# Reading the interface of a minibinder for a Neisseria 1,3-beta-glucan synthase regulator

The starting design is a 73-residue helical minibinder that sits mainly with its third and fourth helices against a Neisseria protein annotated as a 1,3-beta-glucan synthase regulator. Nothing here has been tested at the bench, so all structures and binding effects are computed.

Target sequence: MVKLLKLGKSEEEIKDLENREGKLNKKTIKRYLFLDAHKTASSDDILKFENHYNVSLPDEYKEFLKKNNGGMPNDSCFLDDRVLNFFFGLFNNPRLEESIEWHLNIFDDRYPSSMLPIASAGGGDLILIGIKDEYQSKIFYWSHDFEAEESGSQYFENIEFISNNLKEFLSMLSSED

Starting binder: MTAAERFKAVFLDLMAWVDEYGRGDVARYGRYLRALKEIRPDLTYDQVPEVILSVPRKYQGDFASALEQIRWM

Folding the sequences together gives this model.
Amino acid sequence: MVKLLKLGKSEEEIKDLENREGKLNKKTIKRYLFLDAHKTASSDDILKFENHYNVSLPDEYKEFLKKNNGGMPNDSCFLDDRVLNFFFGLFNNPRLEESIEWHLNIFDDRYPSSMLPIASAGGGDLILIGIKDEYQSKIFYWSHDFEAEESGSQYFENIEFISNNLKEFLSMLSSED
Amino acid sequence: MTAAERFKAVFLDLMAWVDEYGRGDVARYGRYLRALKEIRPDLTYDQVPEVILSVPRKYQGDFASALEQIRWM
Repeated sequence: MVKLLKLGKSEEEIKDLENREGKLNKKTIKRYLFLDAHKTASSDDILKFENHYNVSLPDEYKEFLKKNNGGMPNDSCFLDDRVLNFFFGLFNNPRLEESIEWHLNIFDDRYPSSMLPIASAGGGDLILIGIKDEYQSKIFYWSHDFEAEESGSQYFENIEFISNNLKEFLSMLSSED
Repeated sequence: MTAAERFKAVFLDLMAWVDEYGRGDVARYGRYLRALKEIRPDLTYDQVPEVILSVPRKYQGDFASALEQIRWM
């Protein structure tokens, strides 16, 4: 069972952090409070996202977002020495670096339209979920270091299959203990 | 220089160093990240996407990774 730490912080958690490490600036505090207030995604937020981007998210992933709108796993090695950093949240706000929307905007056209980024992995890599056709619900690893430059016919050699669904992927993370 | 320009300059210096020497000197890599962390609060929400999209395409994943790493430090 994978435990996820939320991305945001409550007012109490911010006060504790400031007592230990010094004052945070106003923008950082506002971001933490926003992320905390949206630590679960509503059905309306998910529908708004799907309509705006013209996508249909797998049911399992929508249920995951309703319980964990982003989050950081405990120690999270998988496939030998790969590391999961954090799952993105669905915030309908492409300005938030923690959001799916931010990554869609930055990495547009860097992976097939049948896939969608859902998490950050070590070194600037991405975890993708299939959202249509034979890729539906499958989990993939996207390696940024091995991305083909724009001139090759093998544009997505840097993407490899991980698991058949999110539940299986999460099970791989819990093996770290 | 603006905070955005300073952040970009430090990041590109890090990339030049990594391209030449790799990431093996953890202490030096950490000093770059600390410098970026000190600048980050002065960037607005709109400036961050502008900076990341302004660096060479091959470094944009590394840029996103640096933002994540300084968040967790």

Binder helix 3 runs from the target's Arg95 to a hydrophobic patch around Trp102 and Ile106. Helix 4 crosses the same patch, meeting the target's Arg110 and His144 near one end and Phe86 and Glu98 near the other. Each variant is built on the current lead, initially the starting design, and compared with it.

## Helix 4 and the end of helix 2

The first variant changes binder Ala66 to Val, at a helix 4 position with no consistent target contact. With this substitution, the complex is predicted to form much less readily, so the alanine stays. The model cannot place the variant on the target reliably. No lost contact explains this, though a beta-branched valine may disturb the helix or its packing within the binder.

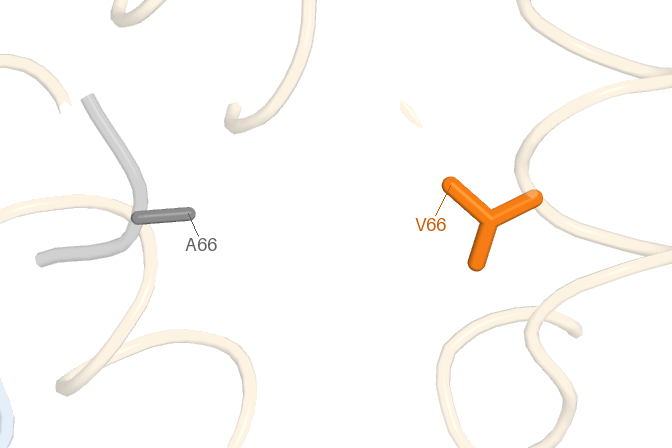
Ala66 to Val, laid onto the earlier pose, with the old side chain gray and the new one orange; target residues, blue in these close-ups, are too distant to appear. Throughout, dashed lines are the polar contacts of just the one model drawn; the discussion ignores those that don't recur across predictions.

Next come binder Arg40 to His and Ser65 to Tyr together. Arg40, in helix 2, forms a salt bridge with the target's Glu97 but lies near its positively charged Arg31, while Ser65, in helix 4, only grazes target Gly123 and Gly124. The pair greatly strengthens predicted binding, and this variant becomes the current lead.

His40 hydrogen-bonds to Glu97 without the like-charge pairing, and Tyr65 lies against both glycines, whose lack of side chains leaves backbone open to a flat ring. Binder Tyr45 and Arg57 also pick up target Lys27 and Ser151, respectively. Both substitutions make chemical sense, but this comparison cannot divide the credit.

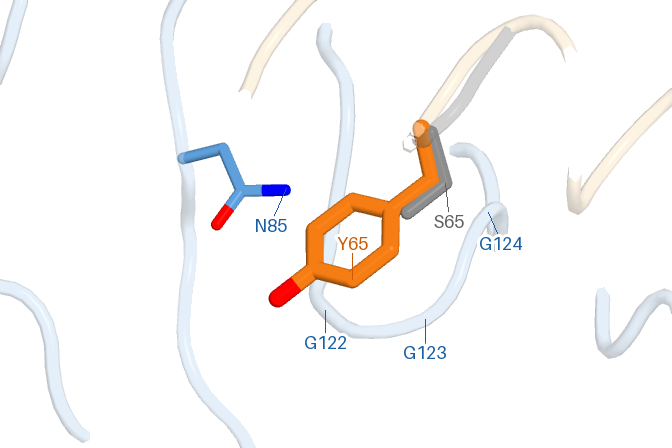
Ser65 to Tyr, with target Asn85, Gly122, Gly123 and Gly124.

## Around the hydrophobic patch

Binder Pro49, in helix 3, just brushes the target's Trp102 and Ile106, and here it changes to Met. Computationally, the variant binds far less favorably than the current lead and is dropped. It has no dependable pose from which to read contacts. Proline may help shape this helix, or there may be too little room for methionine.

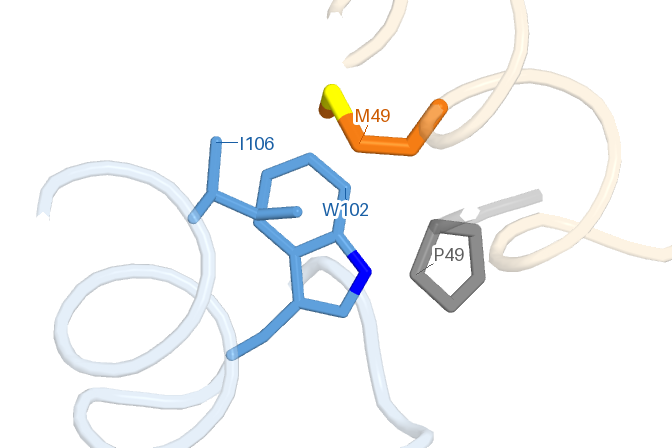
Pro49 to Met, laid onto the earlier pose, with target Trp102 and Ile106.

Another variant combines binder Leu43 to Lys with Gln60 to Ala. Leu43, in the loop before helix 3, hydrogen-bonds through its backbone to target Lys27, and Gln60, in helix 4, hydrogen-bonds to target Arg110. If the binder takes both, the modelled complex forms much less readily, and neither is kept. The docking is again uncertain. Alanine cannot make glutamine's side-chain bond, and lysine adds positive charge near Lys27, so either could be responsible.

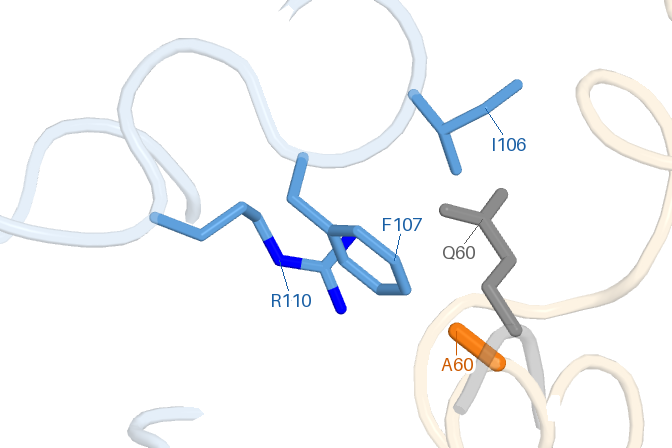
Gln60 to Ala, laid onto the earlier pose, with target Ile106, Phe107 and Arg110.

Binder Val48 to Met and Ala64 to Ile also arrive together. Val48, in helix 3, rests against target Glu97, and Ala64, in helix 4, against target Trp102 and Phe107. These substitutions sharply weaken predicted binding and are discarded.

Met48 touches Trp102 instead of Glu97, Ile64 keeps alanine's aromatic partners, and binder Tyr45 loses target Lys27. Extra bulk around Trp102 may crowd an already close fit, though neither substitution is tested alone.

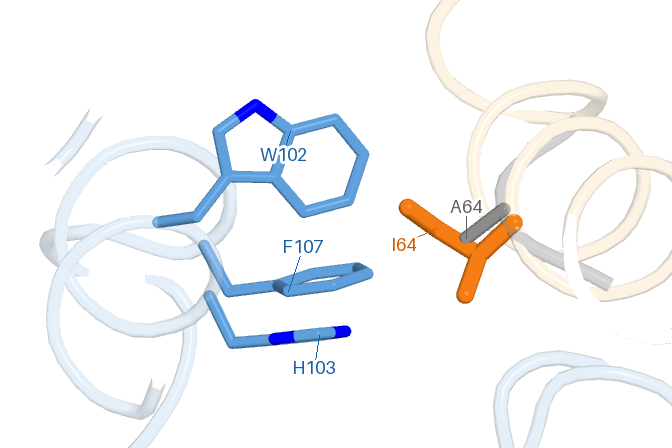
Ala64 to Ile, with target Trp102, His103 and Phe107.

## The charged side and helix 2

At the start of helix 3, binder Tyr45 lies against the target's Lys27 and Arg95, and the substitution is Tyr45 to Asp. In the model, this variant binds more favorably than the current lead and replaces it.

Asp45 still touches Arg95 but not Lys27. Binder Arg57 loses target Ser151, Tyr65 loses Gly124, and Arg71 loses a hydrogen bond to the backbone of target Leu7. The gain despite these losses suggests that a negative charge suits this basic neighborhood, even without a new salt bridge.

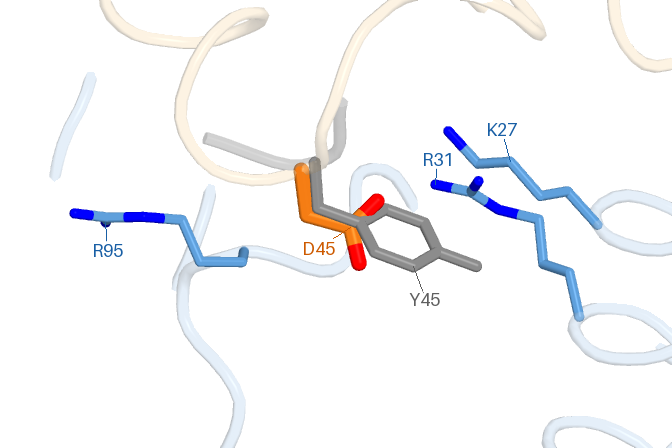
Tyr45 to Asp, with target Lys27, Arg31 and Arg95.

Binder Gly30 to Arg alters a helix 2 position that has no lasting contact with the target. With arginine there, the complex is expected to form much less readily, so glycine is retained.

Arg30 makes no lasting contact either. Binder Tyr65 regains target Gly124, while Asp45 loses Arg95 and Leu67 loses Glu97. The effect looks indirect, perhaps because a large side chain disturbs how the binder's helices fit together.

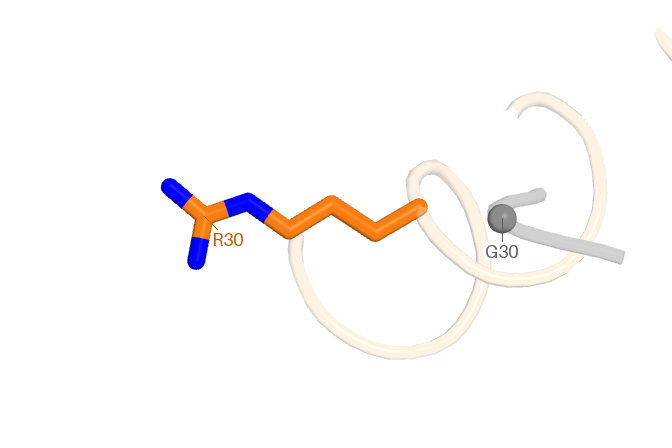
Gly30 to Arg, with no target residue near enough to draw.

The next variant pairs binder Asp46 to Glu with Arg71 to Gln. Asp46, in helix 3, forms a salt bridge with target Arg95, and Arg71, late in helix 4, forms one with target Glu98. Together they greatly weaken computed binding and are not carried forward.

Glu46 preserves its salt bridge, whereas neutral Gln71 trades the one with Glu98 for a hydrogen bond to target Glu97. Binder Tyr65 gains target Gly122 and Gly124, and Glu68 gains a hydrogen bond to His103. The lost positive charge is the likelier culprit, but the pairing leaves that unproven.

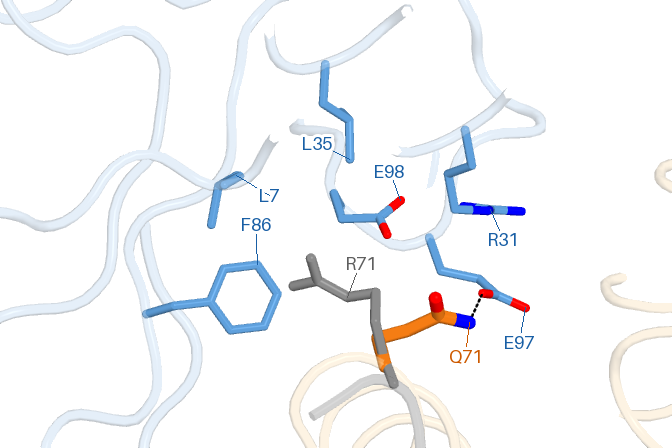
Arg71 to Gln, with target Leu7, Arg31, Leu35, Phe86, Glu97 and Glu98.

## The strands and the glycine-rich stretch

Binder Glu68 to Asp shortens a helix 4 side chain that hydrogen-bonds to target Asn85 and Ser120 and leans on Phe86. Computationally, the variant compares unfavorably with the current lead, so glutamate stays.

Asp68 keeps Asn85 and Phe86 but loses Ser120. Binder Asp45 gains a salt bridge with target Arg31, and Tyr65 touches more of the glycines, without making up the difference. Since the charge is unchanged, glutamate's reach probably matters.

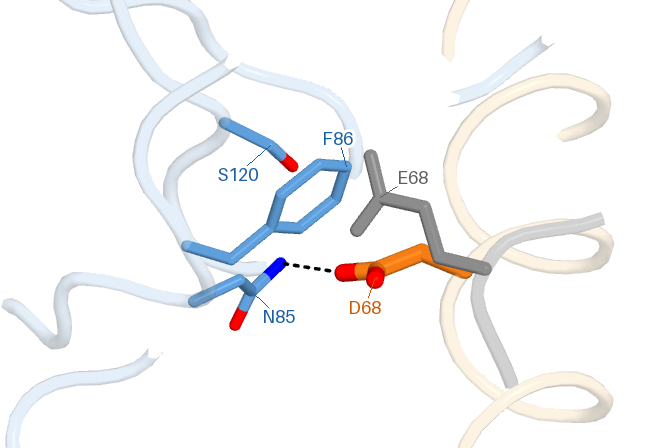
Glu68 to Asp, with target Asn85, Phe86 and Ser120.

Binder Tyr65 to Ser restores the original residue where the ring now rests on target Gly123. If the binder undergoes this reversal, its predicted complex forms far less readily, and tyrosine is kept.

The pose shifts, Ser65 only skims target Gly124, and binder Glu68 loses its bond to Asn85. This isolates one half of the earlier pair and shows that tyrosine matters in this background, probably by filling the space over the glycines. The contribution of His40 remains unknown.

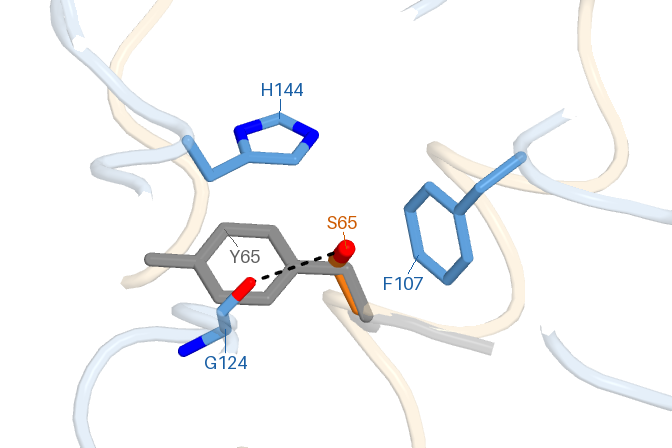
Tyr65 to Ser, with the old binder laid onto the new pose, beside target Phe107, Gly124 and His144.

## Helix 3 against Trp102 and Ile106

Binder Ile52 sits against the target's Trp102 and Ile106. Changing Ile52 to Thr severely weakens modelled binding, and the current lead stands. Threonine touches both partners, and binder Arg57 and Asp62 even add contacts with target Ala148 and His144, respectively. The likely cost is a polar hydroxyl pressed against a hydrophobic surface.

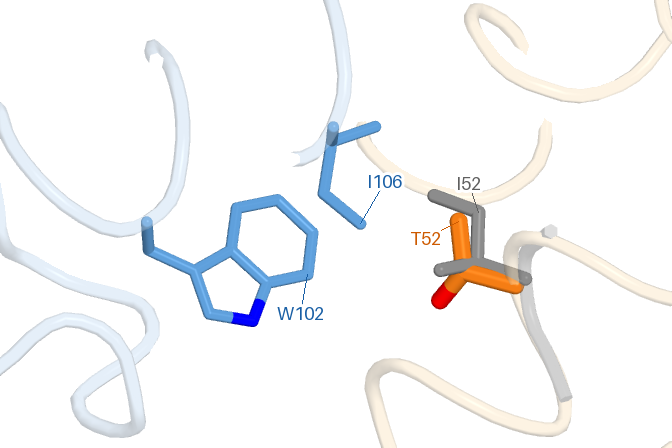
Ile52 to Thr, with target Trp102 and Ile106.

Ile52 to Val changes the same binder residue over the same patch. In the calculation, this variant binds comparably to the current lead, which keeps isoleucine. Valine also reaches both Trp102 and Ile106. Because it is nearly the shape of threonine, the contrast suggests that polarity matters more here than a small loss of size.

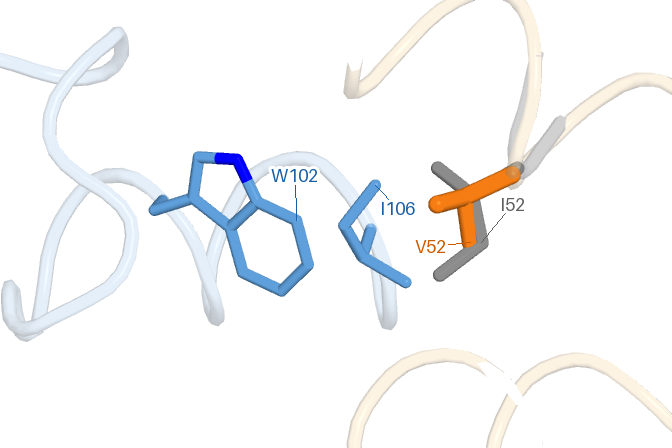
Ile52 to Val, with target Trp102 and Ile106.

## The rim and beyond

Binder Pro41 to Gly comes at the end of helix 2, where proline touches target Asn25. With glycine, the complex is predicted to form more readily, and the variant becomes the current lead.

Gly41 has no regular target partner, and binder Glu68 loses its hydrogen bond to target Asn85. The contacts do not explain the gain, though a more flexible backbone might help the following loop settle.

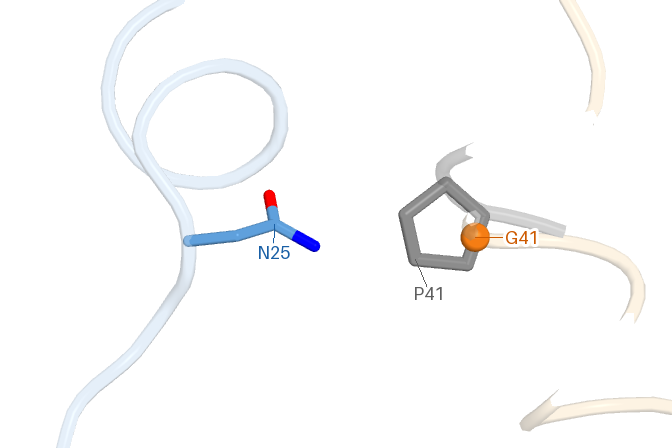
Pro41 to Gly, with target Asn25.

Binder Gln60 to Ile replaces the helix 4 residue that hydrogen-bonds to target Arg110. This greatly weakens predicted binding and is rejected. Ile60 touches target Phe107 instead, and binder Tyr65 regains Gly124. Hydrophobic contact apparently cannot replace the polar link, which also fits the earlier paired variant carrying Ala60.

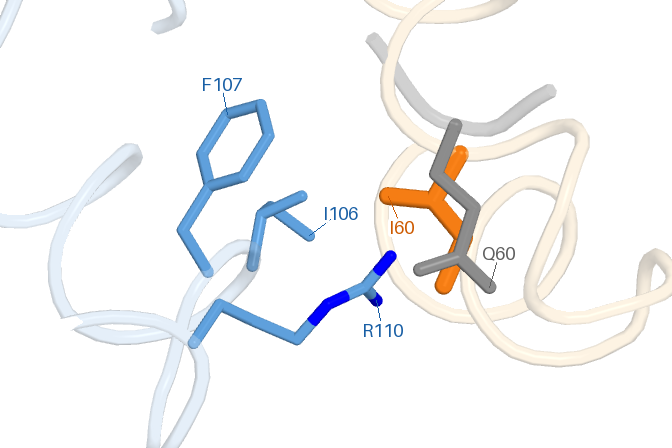
Gln60 to Ile, with target Ile106, Phe107 and Arg110.

Binder Asp25 to Asn removes a charge from a loop with no persistent target contact. Computationally, the variant binds about as well as the current lead and is not adopted. Asn25 likewise stays clear of the target, so this charge seems to matter little.

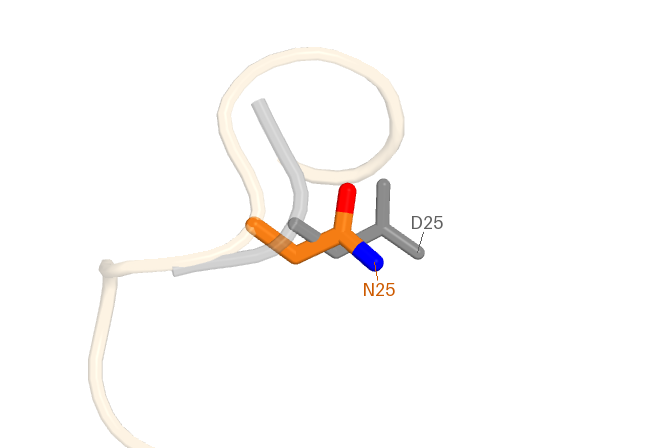
Asp25 to Asn, with no target residue close enough to show.

## What the target wants

The best design carries Arg40 to His, Pro41 to Gly, Tyr45 to Asp and Ser65 to Tyr. It is predicted to bind far better than the start, with a confidently modelled interface.

Final binder: MTAAERFKAVFLDLMAWVDEYGRGDVARYGRYLRALKEIHGDLTDDQVPEVILSVPRKYQGDFAYALEQIRWM

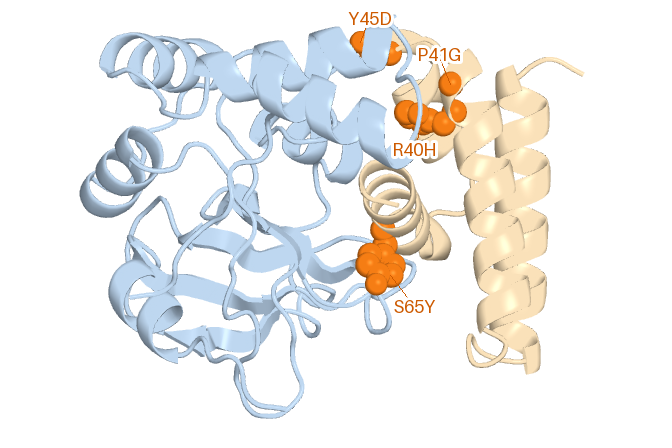
The final complex, with the target pale blue, the binder pale orange and side chains that differ from the start as orange spheres.

The predictions favor a close, nonpolar fit over the target's Trp102, Ile106 and Phe107, with Ile or Val at binder position 52 and, more tentatively, Ala at 64. Beside it, they favor Tyr65 over target Gly123, Gln60 bonding to Arg110, and Glu68 long enough to reach Ser120.

On the charged side, they favor acidic binder residues at 45 and 46 near target Arg95, and probably Arg71 against Glu97 and Glu98. His40 bonds to Glu97 and is followed by the favored Gly41. Binder Leu53, Arg57, Asp62, Leu67 and Trp72 also line the interface but are never varied.

The models argue against a hydroxyl at binder position 52, a nonpolar residue at 60, and shorter side chains at 65 or 68. They also disfavor the larger residues tried at Gly30, Pro49 and Ala66, even though these positions touch the target little or not at all.